Fitting a nanobody to a DUF6950 protein

An arginine stands on a helix at one side of this binding site, and the starting nanobody surrounds it with aspartates and leucines. The target is a DUF6950 domain-containing protein from Alphaproteobacteria, possibly just one domain of it, and the rest of the site is largely loops bearing aromatic and acidic residues. Every structure and outcome here is computed rather than measured, with effects on binding inferred from how well the modelled complexes fit together.

The target sequence: MSDIMVRRVAAAQATLDEFVGKPFRWGHNDCARLVAAHLRRMGYKVRVPSKGSYASPRSALKMLRARGFDSMAAAIDAVGLKRIAPAEAVAGDIVQGESGDAFGALGVKLSNGRLLGYHEHAAGAAVLQEVSLQIAWRVTPQ

The starting nanobody: QVQLVESGGGLVQVGGSLRLSCVVSGSTISGALLGWYRQAPGKRREMVADILSDGDTDYAGSVKGRFTISRDNAKKTSYLQMNNVKPEDTGVYYCRLIRFDSYWGQGTQVTVSS

Structure prediction before any mutation:
Amino acid sequence: MSDIMVRRVAAAQATLDEFVGKPFRWGHNDCARLVAAHLRRMGYKVRVPSKGSYASPRSALKMLRARGFDSMAAAIDAVGLKRIAPAEAVAGDIVQGESGDAFGALGVKLSNGRLLGYHEHAAGAAVLQEVSLQIAWRVTPQ
Amino acid sequence: QVQLVESGGGLVQVGGSLRLSCVVSGSTISGALLGWYRQAPGKRREMVADILSDGDTDYAGSVKGRFTISRDNAKKTSYLQMNNVKPEDTGVYYCRLIRFDSYWGQGTQVTVSS
């Protein structure tokens, strides 16, 4: 396994360990913060709003717009990540589900057709089967 | 798997009333933000109204006092009551659900005629 792939797998595992079993909570444990934690582990400098500075989908949307973005996809683009075909996503890459709008299902790609993300039938962040992906971003260790 | 189906659109005269419904299947709406957006031809989709799970509502300035959003959690349904409609209310109306991710309906056409 290449040094790059080792870093990707290690970062994804550490992110899973940080978020697994913790209930979804806007402004504390949510999709944006999960992705931000992973990107920081991959060496990116990402700014997120202060913990607890938003507490609902409405205030999360307002916070996103106040930072100049109409969607989480646009915010991820602004980090400098390149979009790739979803079929090319590998462990450590960021993926988004079919909605593709402001808060579309964001996750971190794992191996064997799995991803780390949130789902309504799980108590918190969980390892999920990949179903349908609309967008993916290549995460290159920094 | 998650589906949002709008209904109740159609032709309505200026000053008239119309009620739109959005039924959600494949997801709970507990803890979700439910919203209504609209899009006129050649324009961007814009927020009309939304309602949090605790009942707190927000409206676009252009519809305040004329439109009312509500929700029935038992029926997994969002409603938009449109009163005193104006020609600028013409467009395709989409319902939206936000939990950890976001979903849209396919839209229902509203046409305001004089």

Numbering runs sequentially along each chain, with no antibody scheme. Each round makes one mutation in the current lead, the best design so far, and is compared with it.

What happens if the binder trades a salt bridge for an aromatic ring? R96->F changes a CDR3 arginine that pairs with the target's D101. The predicted effect is strongly positive, and this becomes the current lead. F96 makes no steady target contact, but binder S102 exchanges its hydrogen bond to target D101 for bonds to the backbone of A102 and F103. Binder L52 reaches target P57, while S27 and F100 lose touch with target E120. The gain may come from letting CDR3 settle differently.

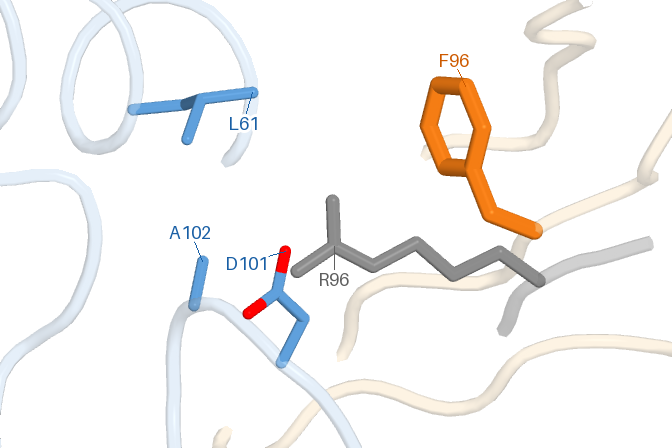
R96->F near target L61, D101 and A102, with the old side chain gray, the new one orange and the target's residues blue. Here and below, any dashes link polar atoms that lie close in one sampled model; some don't hold up in repeat predictions, and the text doesn't count them.

How does tryptophan do beside the helix arginine? D50->W replaces a CDR2 aspartate that forms a salt bridge with target R58. The predicted effect is negative by a wide margin, and the variant has no reliable placement on the target. Lost charge pairing and added bulk are both plausible causes.

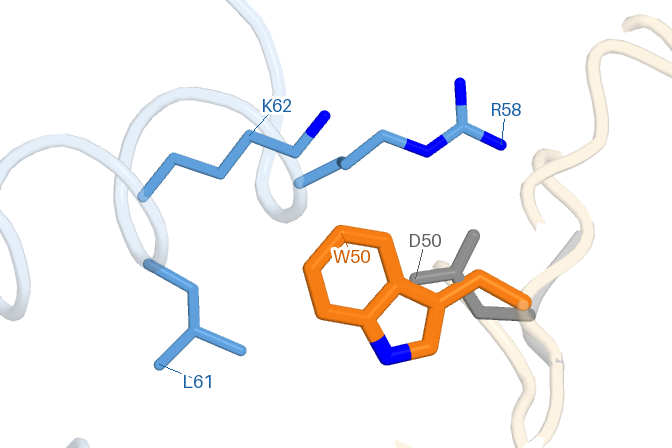
D50->W laid onto the earlier design's pose, with target R58, L61 and K62.

What about an acid against the target's backbone? S102->D alters the binder serine whose main chain bonds to target G100 and F103, and whose hydroxyl bonds to the backbone of A102 and F103. Here the predicted effect is sharply negative, leaving the binding pose uncertain. Aspartate is larger, cannot donate a hydrogen bond as a hydroxyl does, and would probably sit near the target's acidic D101.

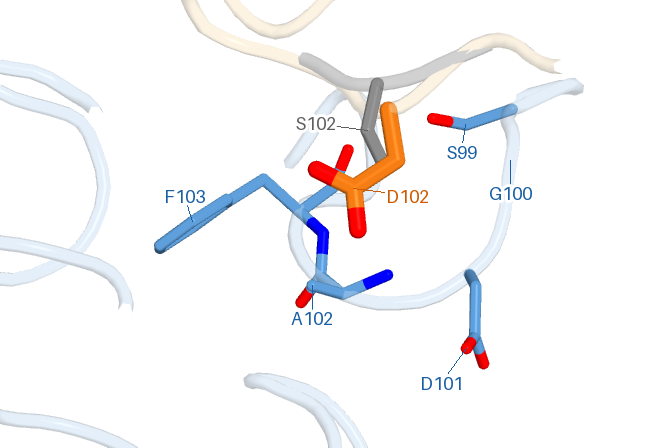
S102->D laid onto the earlier design's pose, beside the target loop from S99 to F103.

Does target R58 want another acidic partner? L52->D changes a CDR2 leucine that rests against target P57 and R58. The predicted effect is negative. D52 does form a salt bridge with R58, but binder D56 loses its own, and the P57 contact goes. Although binder F100 regains target E120, the design seems to have merely moved a salt bridge at the cost of nonpolar contact.

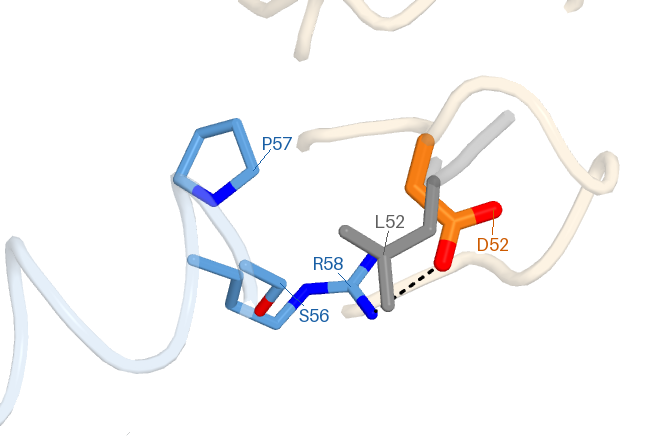
L52->D with target S56, P57 and R58.

Can a polar side chain stand in for a CDR3 ring? F100->Q replaces the binder phenylalanine lying against target F24, C31, Y118 and H119. A large negative effect is predicted, and no dependable pose emerges. This largely aromatic patch probably needs a broad nonpolar face, which glutamine lacks.

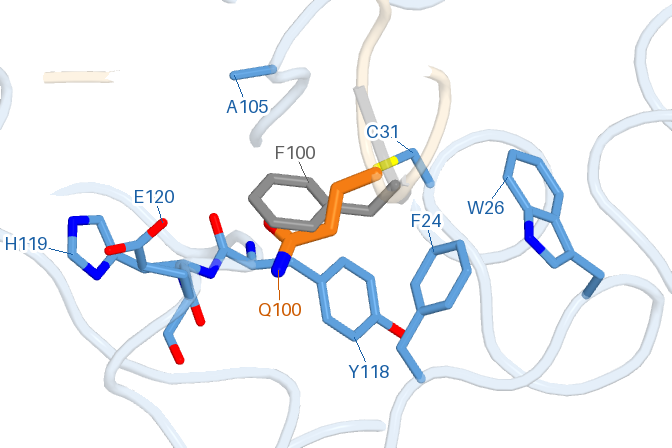
F100->Q laid onto the earlier design's pose, with target residues including F24, C31, Y118 and H119.

Does it matter which base faces target E120? R99->K swaps the binder arginine that forms a salt bridge with it. The predicted effect is neutral, so the current lead keeps arginine. K99 preserves the bridge and adds a backbone hydrogen bond to target W26, while binder T28 bonds to E120. Either positive side chain appears to serve.

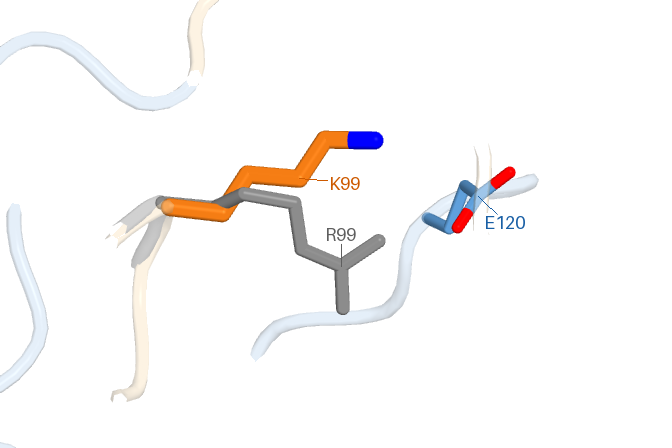
R99->K with target E120.

What does a shorter amide do at binder position 100? F100->N again removes the ring that meets target F24, C31, Y118 and H119. The predicted effect is heavily negative, with no trustworthy pose. Both amides fare alike, suggesting that the missing ring matters more than the length of its replacement.

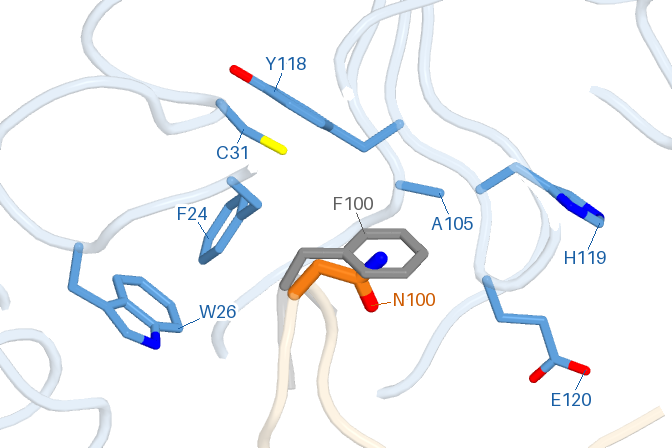
F100->N laid onto the earlier design's pose, with target residues including F24, C31, Y118 and H119.

How about an acid at the edge of CDR2? T57->E changes a binder threonine that only grazes target R58. The predicted effect is negligible, and threonine stays. E57 is just as marginal a neighbour of R58, so its charge probably has little chance to count.

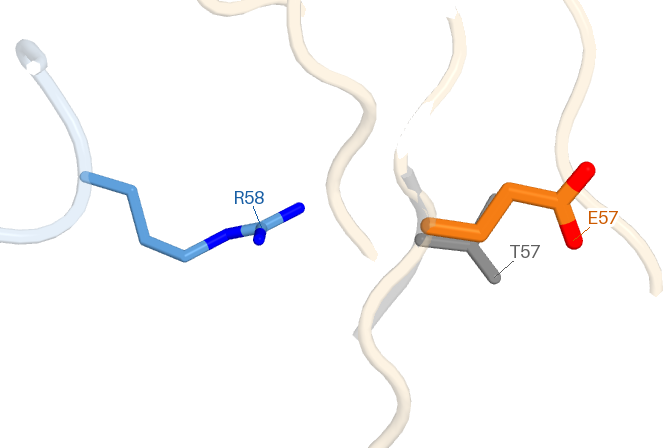
T57->E with target R58.

Can moving a side-chain branch make a difference? I98->L rearranges the CDR3 residue nestled against target W26, P57 and F103. The predicted effect is positive, and the current lead now carries L98. Leucine keeps those contacts and adds target L61, which binder F96 now touches too. Binder R99 gains a backbone bond to target W26, and F100 meets E120. Branching farther from the backbone seems to fit this nonpolar pocket better.

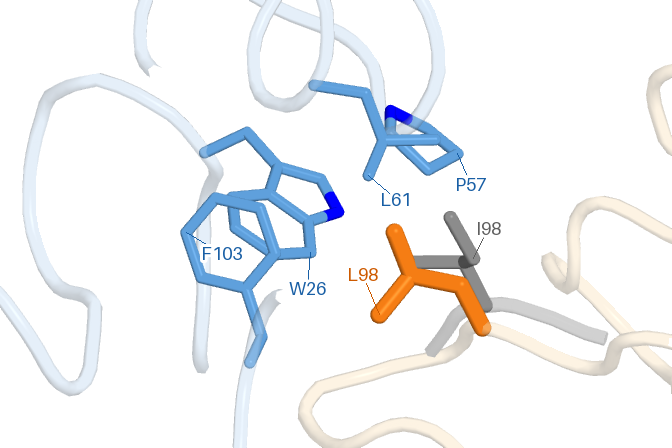
I98->L among target W26, P57, L61 and F103.

Is a methyl group enough there? L98->A trims the binder leucine that contacts target W26, P57, L61 and F103. This time the predicted effect is strongly negative. The nanobody adopts a different pose, with A98 only brushing target D70 and D101. Leucine probably anchors the original arrangement by filling space that alanine leaves empty.

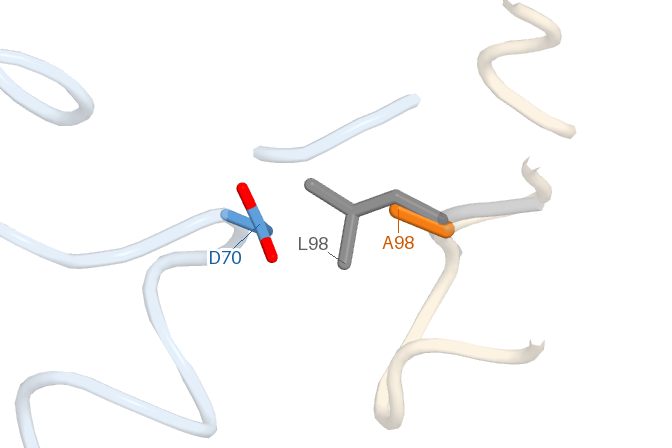
L98->A near target D70, with the old binder laid onto the new pose.

What follows from removing a CDR3 charge? D101->S changes the binder's own D101, which hydrogen-bonds to target S99 and touches A105. The predicted effect comes out positive, and S101 joins the current lead. Serine lies against target G104 and A105, and binder W104 gains contact with target G100, though R99 loses its bond to W26. A small neutral residue may sit more comfortably along a loop that already carries acids.

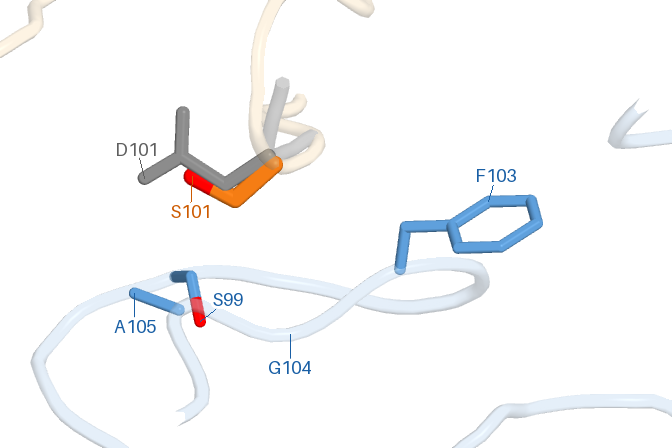
D101->S with target S99, F103, G104 and A105.

Will length without charge do at binder position 99? R99->M replaces the arginine that leans on target E120 and pairs with its charge. The prediction is a large negative effect. M99 only skims target F24, W26 and E120, and a new hydrogen bond from binder T28 to E120 does not compensate. Since lysine is tolerated, positive charge looks like the important feature.

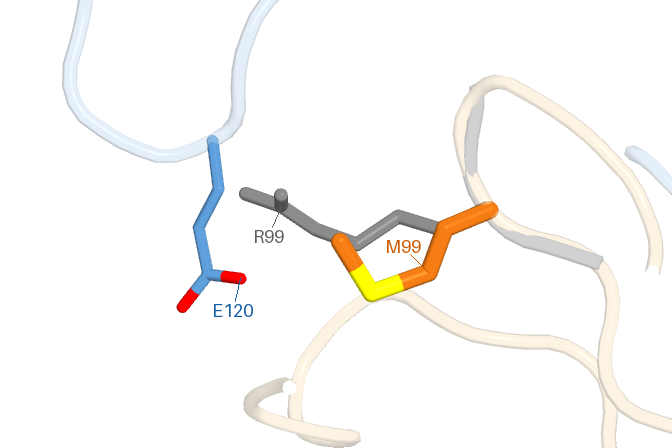
R99->M with target E120.

How does a lysine fare near the target's acidic loop? Y103->K replaces a binder tyrosine resting on target S99. The predicted effect is steeply negative. K103 forms a salt bridge with target E98, but binder S102 loses its hydrogen bonds to target G100, now merely touching it, and binder D58 slips off R58. The tyrosine may help hold CDR3 in position for backbone bonding.

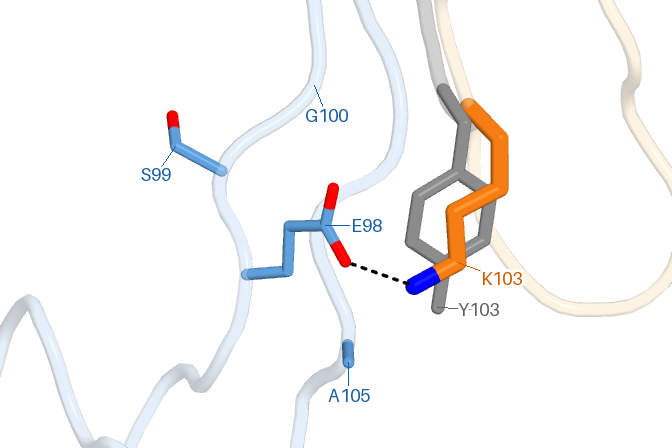
Y103->K with target E98, S99, G100 and A105.

Does S102->D behave differently now that the neighbouring binder aspartate is gone? In the current lead, S102 bonds to the target backbone all along G100 to F103. Once more the predicted effect is strongly negative. This time there is a pose to inspect: D102 keeps some backbone bonds but loses those to target G100 and sits close to the like charge of target D101. Binder T28 also lets go of E120, and S101 of A105. Repulsion and a poorer fit likely both contribute.

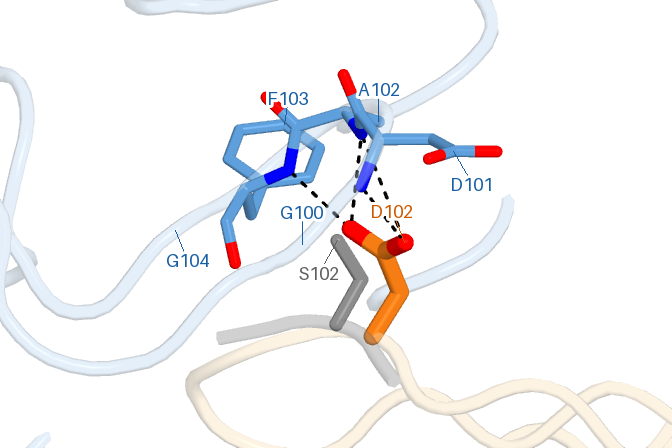
S102->D beside the target loop from G100 to G104.

Can an unbranched side chain fill the nonpolar pocket? L98->M changes the binder leucine against target W26, P57, L61 and F103. The effect is predicted to be negative, and large. M98 touches the same residues, but binder L52 loses target P57, and S102 and W104 lose their bonds to the backbone of target D101. These changes only partly explain so big a drop; methionine's shape may shift its neighbours.

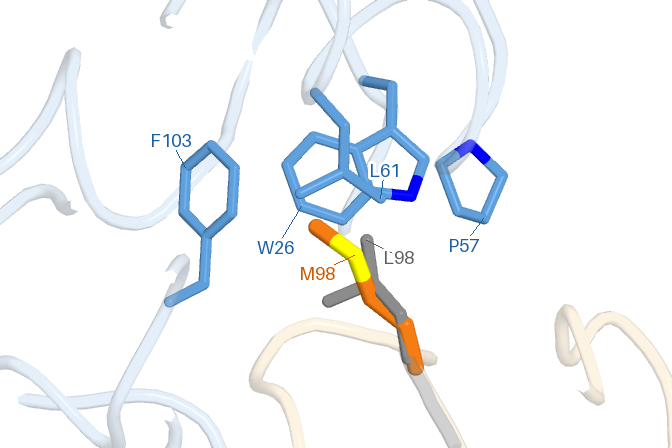
L98->M among target W26, P57, L61 and F103.

What does proline do in CDR2? D56->P replaces a binder aspartate that holds target R58 by both a salt bridge and a backbone hydrogen bond. The predicted effect is plainly negative. The backbone bond survives, but the bridge goes and binder D58 no longer lies against R58. The lost charge is a likely cause, though proline's rigidity could also matter.

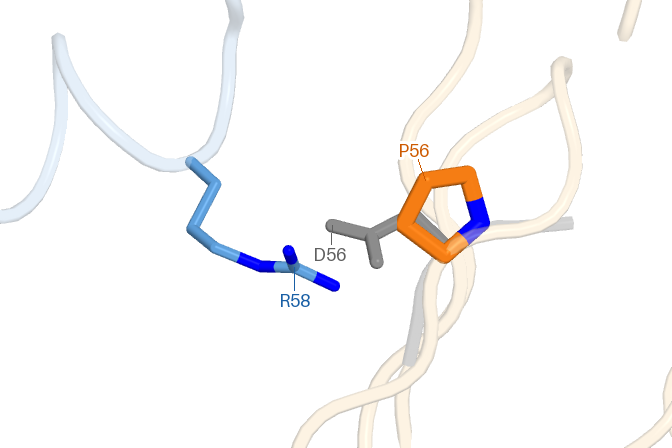
D56->P with target R58.

Is the main chain alone sufficient at binder position 102? S102->G removes the hydroxyl that bonds to the target backbone from G100 to F103. A strongly negative predicted effect follows. G102 keeps the main-chain bonds to target G100 and F103, but the side-chain bonds vanish, as does binder W104's bond to target D101. Together with the aspartate results, this suggests the loop suits a small, neutral hydroxyl.

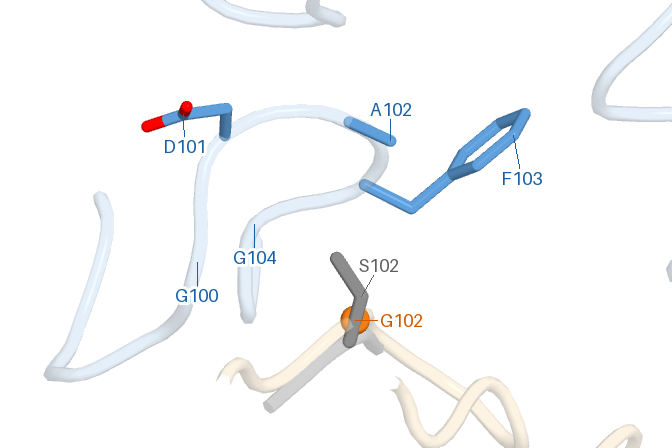
S102->G beside the target loop from G100 to G104.

The best design overall carries R96->F, I98->L and D101->S. Its predicted gain over the start is large, and its modelled interface is confident.

The final sequence: QVQLVESGGGLVQVGGSLRLSCVVSGSTISGALLGWYRQAPGKRREMVADILSDGDTDYAGSVKGRFTISRDNAKKTSYLQMNNVKPEDTGVYYCFLLRFSSYWGQGTQVTVSS

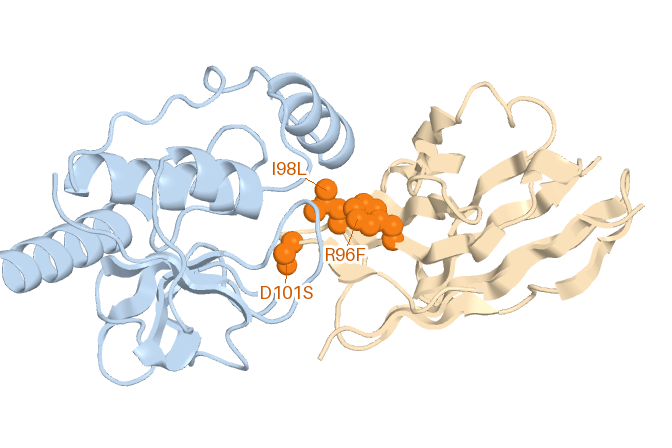
The final complex, with the target pale blue, the binder pale orange and the side chains that differ from the start as orange spheres.

For this target, the predictions favor a nonpolar core in CDR3: leucine at binder position 98 against target W26, P57, L61 and F103, phenylalanine rather than arginine at 96, and phenylalanine at 100 against target F24, Y118 and H119. Along the target loop from S99 to A105, they favor serines at binder positions 101 and 102 and tyrosine at 103. Charge belongs on the flanks, with arginine or lysine at binder position 99 for target E120, and binder D50 and D56 for target R58, beside a nonpolar L52.

The predictions argue against shrinking or straightening the binder's leucine at 98, putting amides at 100, removing the hydroxyl at 102, or bringing acids up to the target's acidic loop. They also caution against valuing a salt bridge in isolation, since the new ones at binder positions 52 and 103 both come with lost contacts and weaker predicted binding.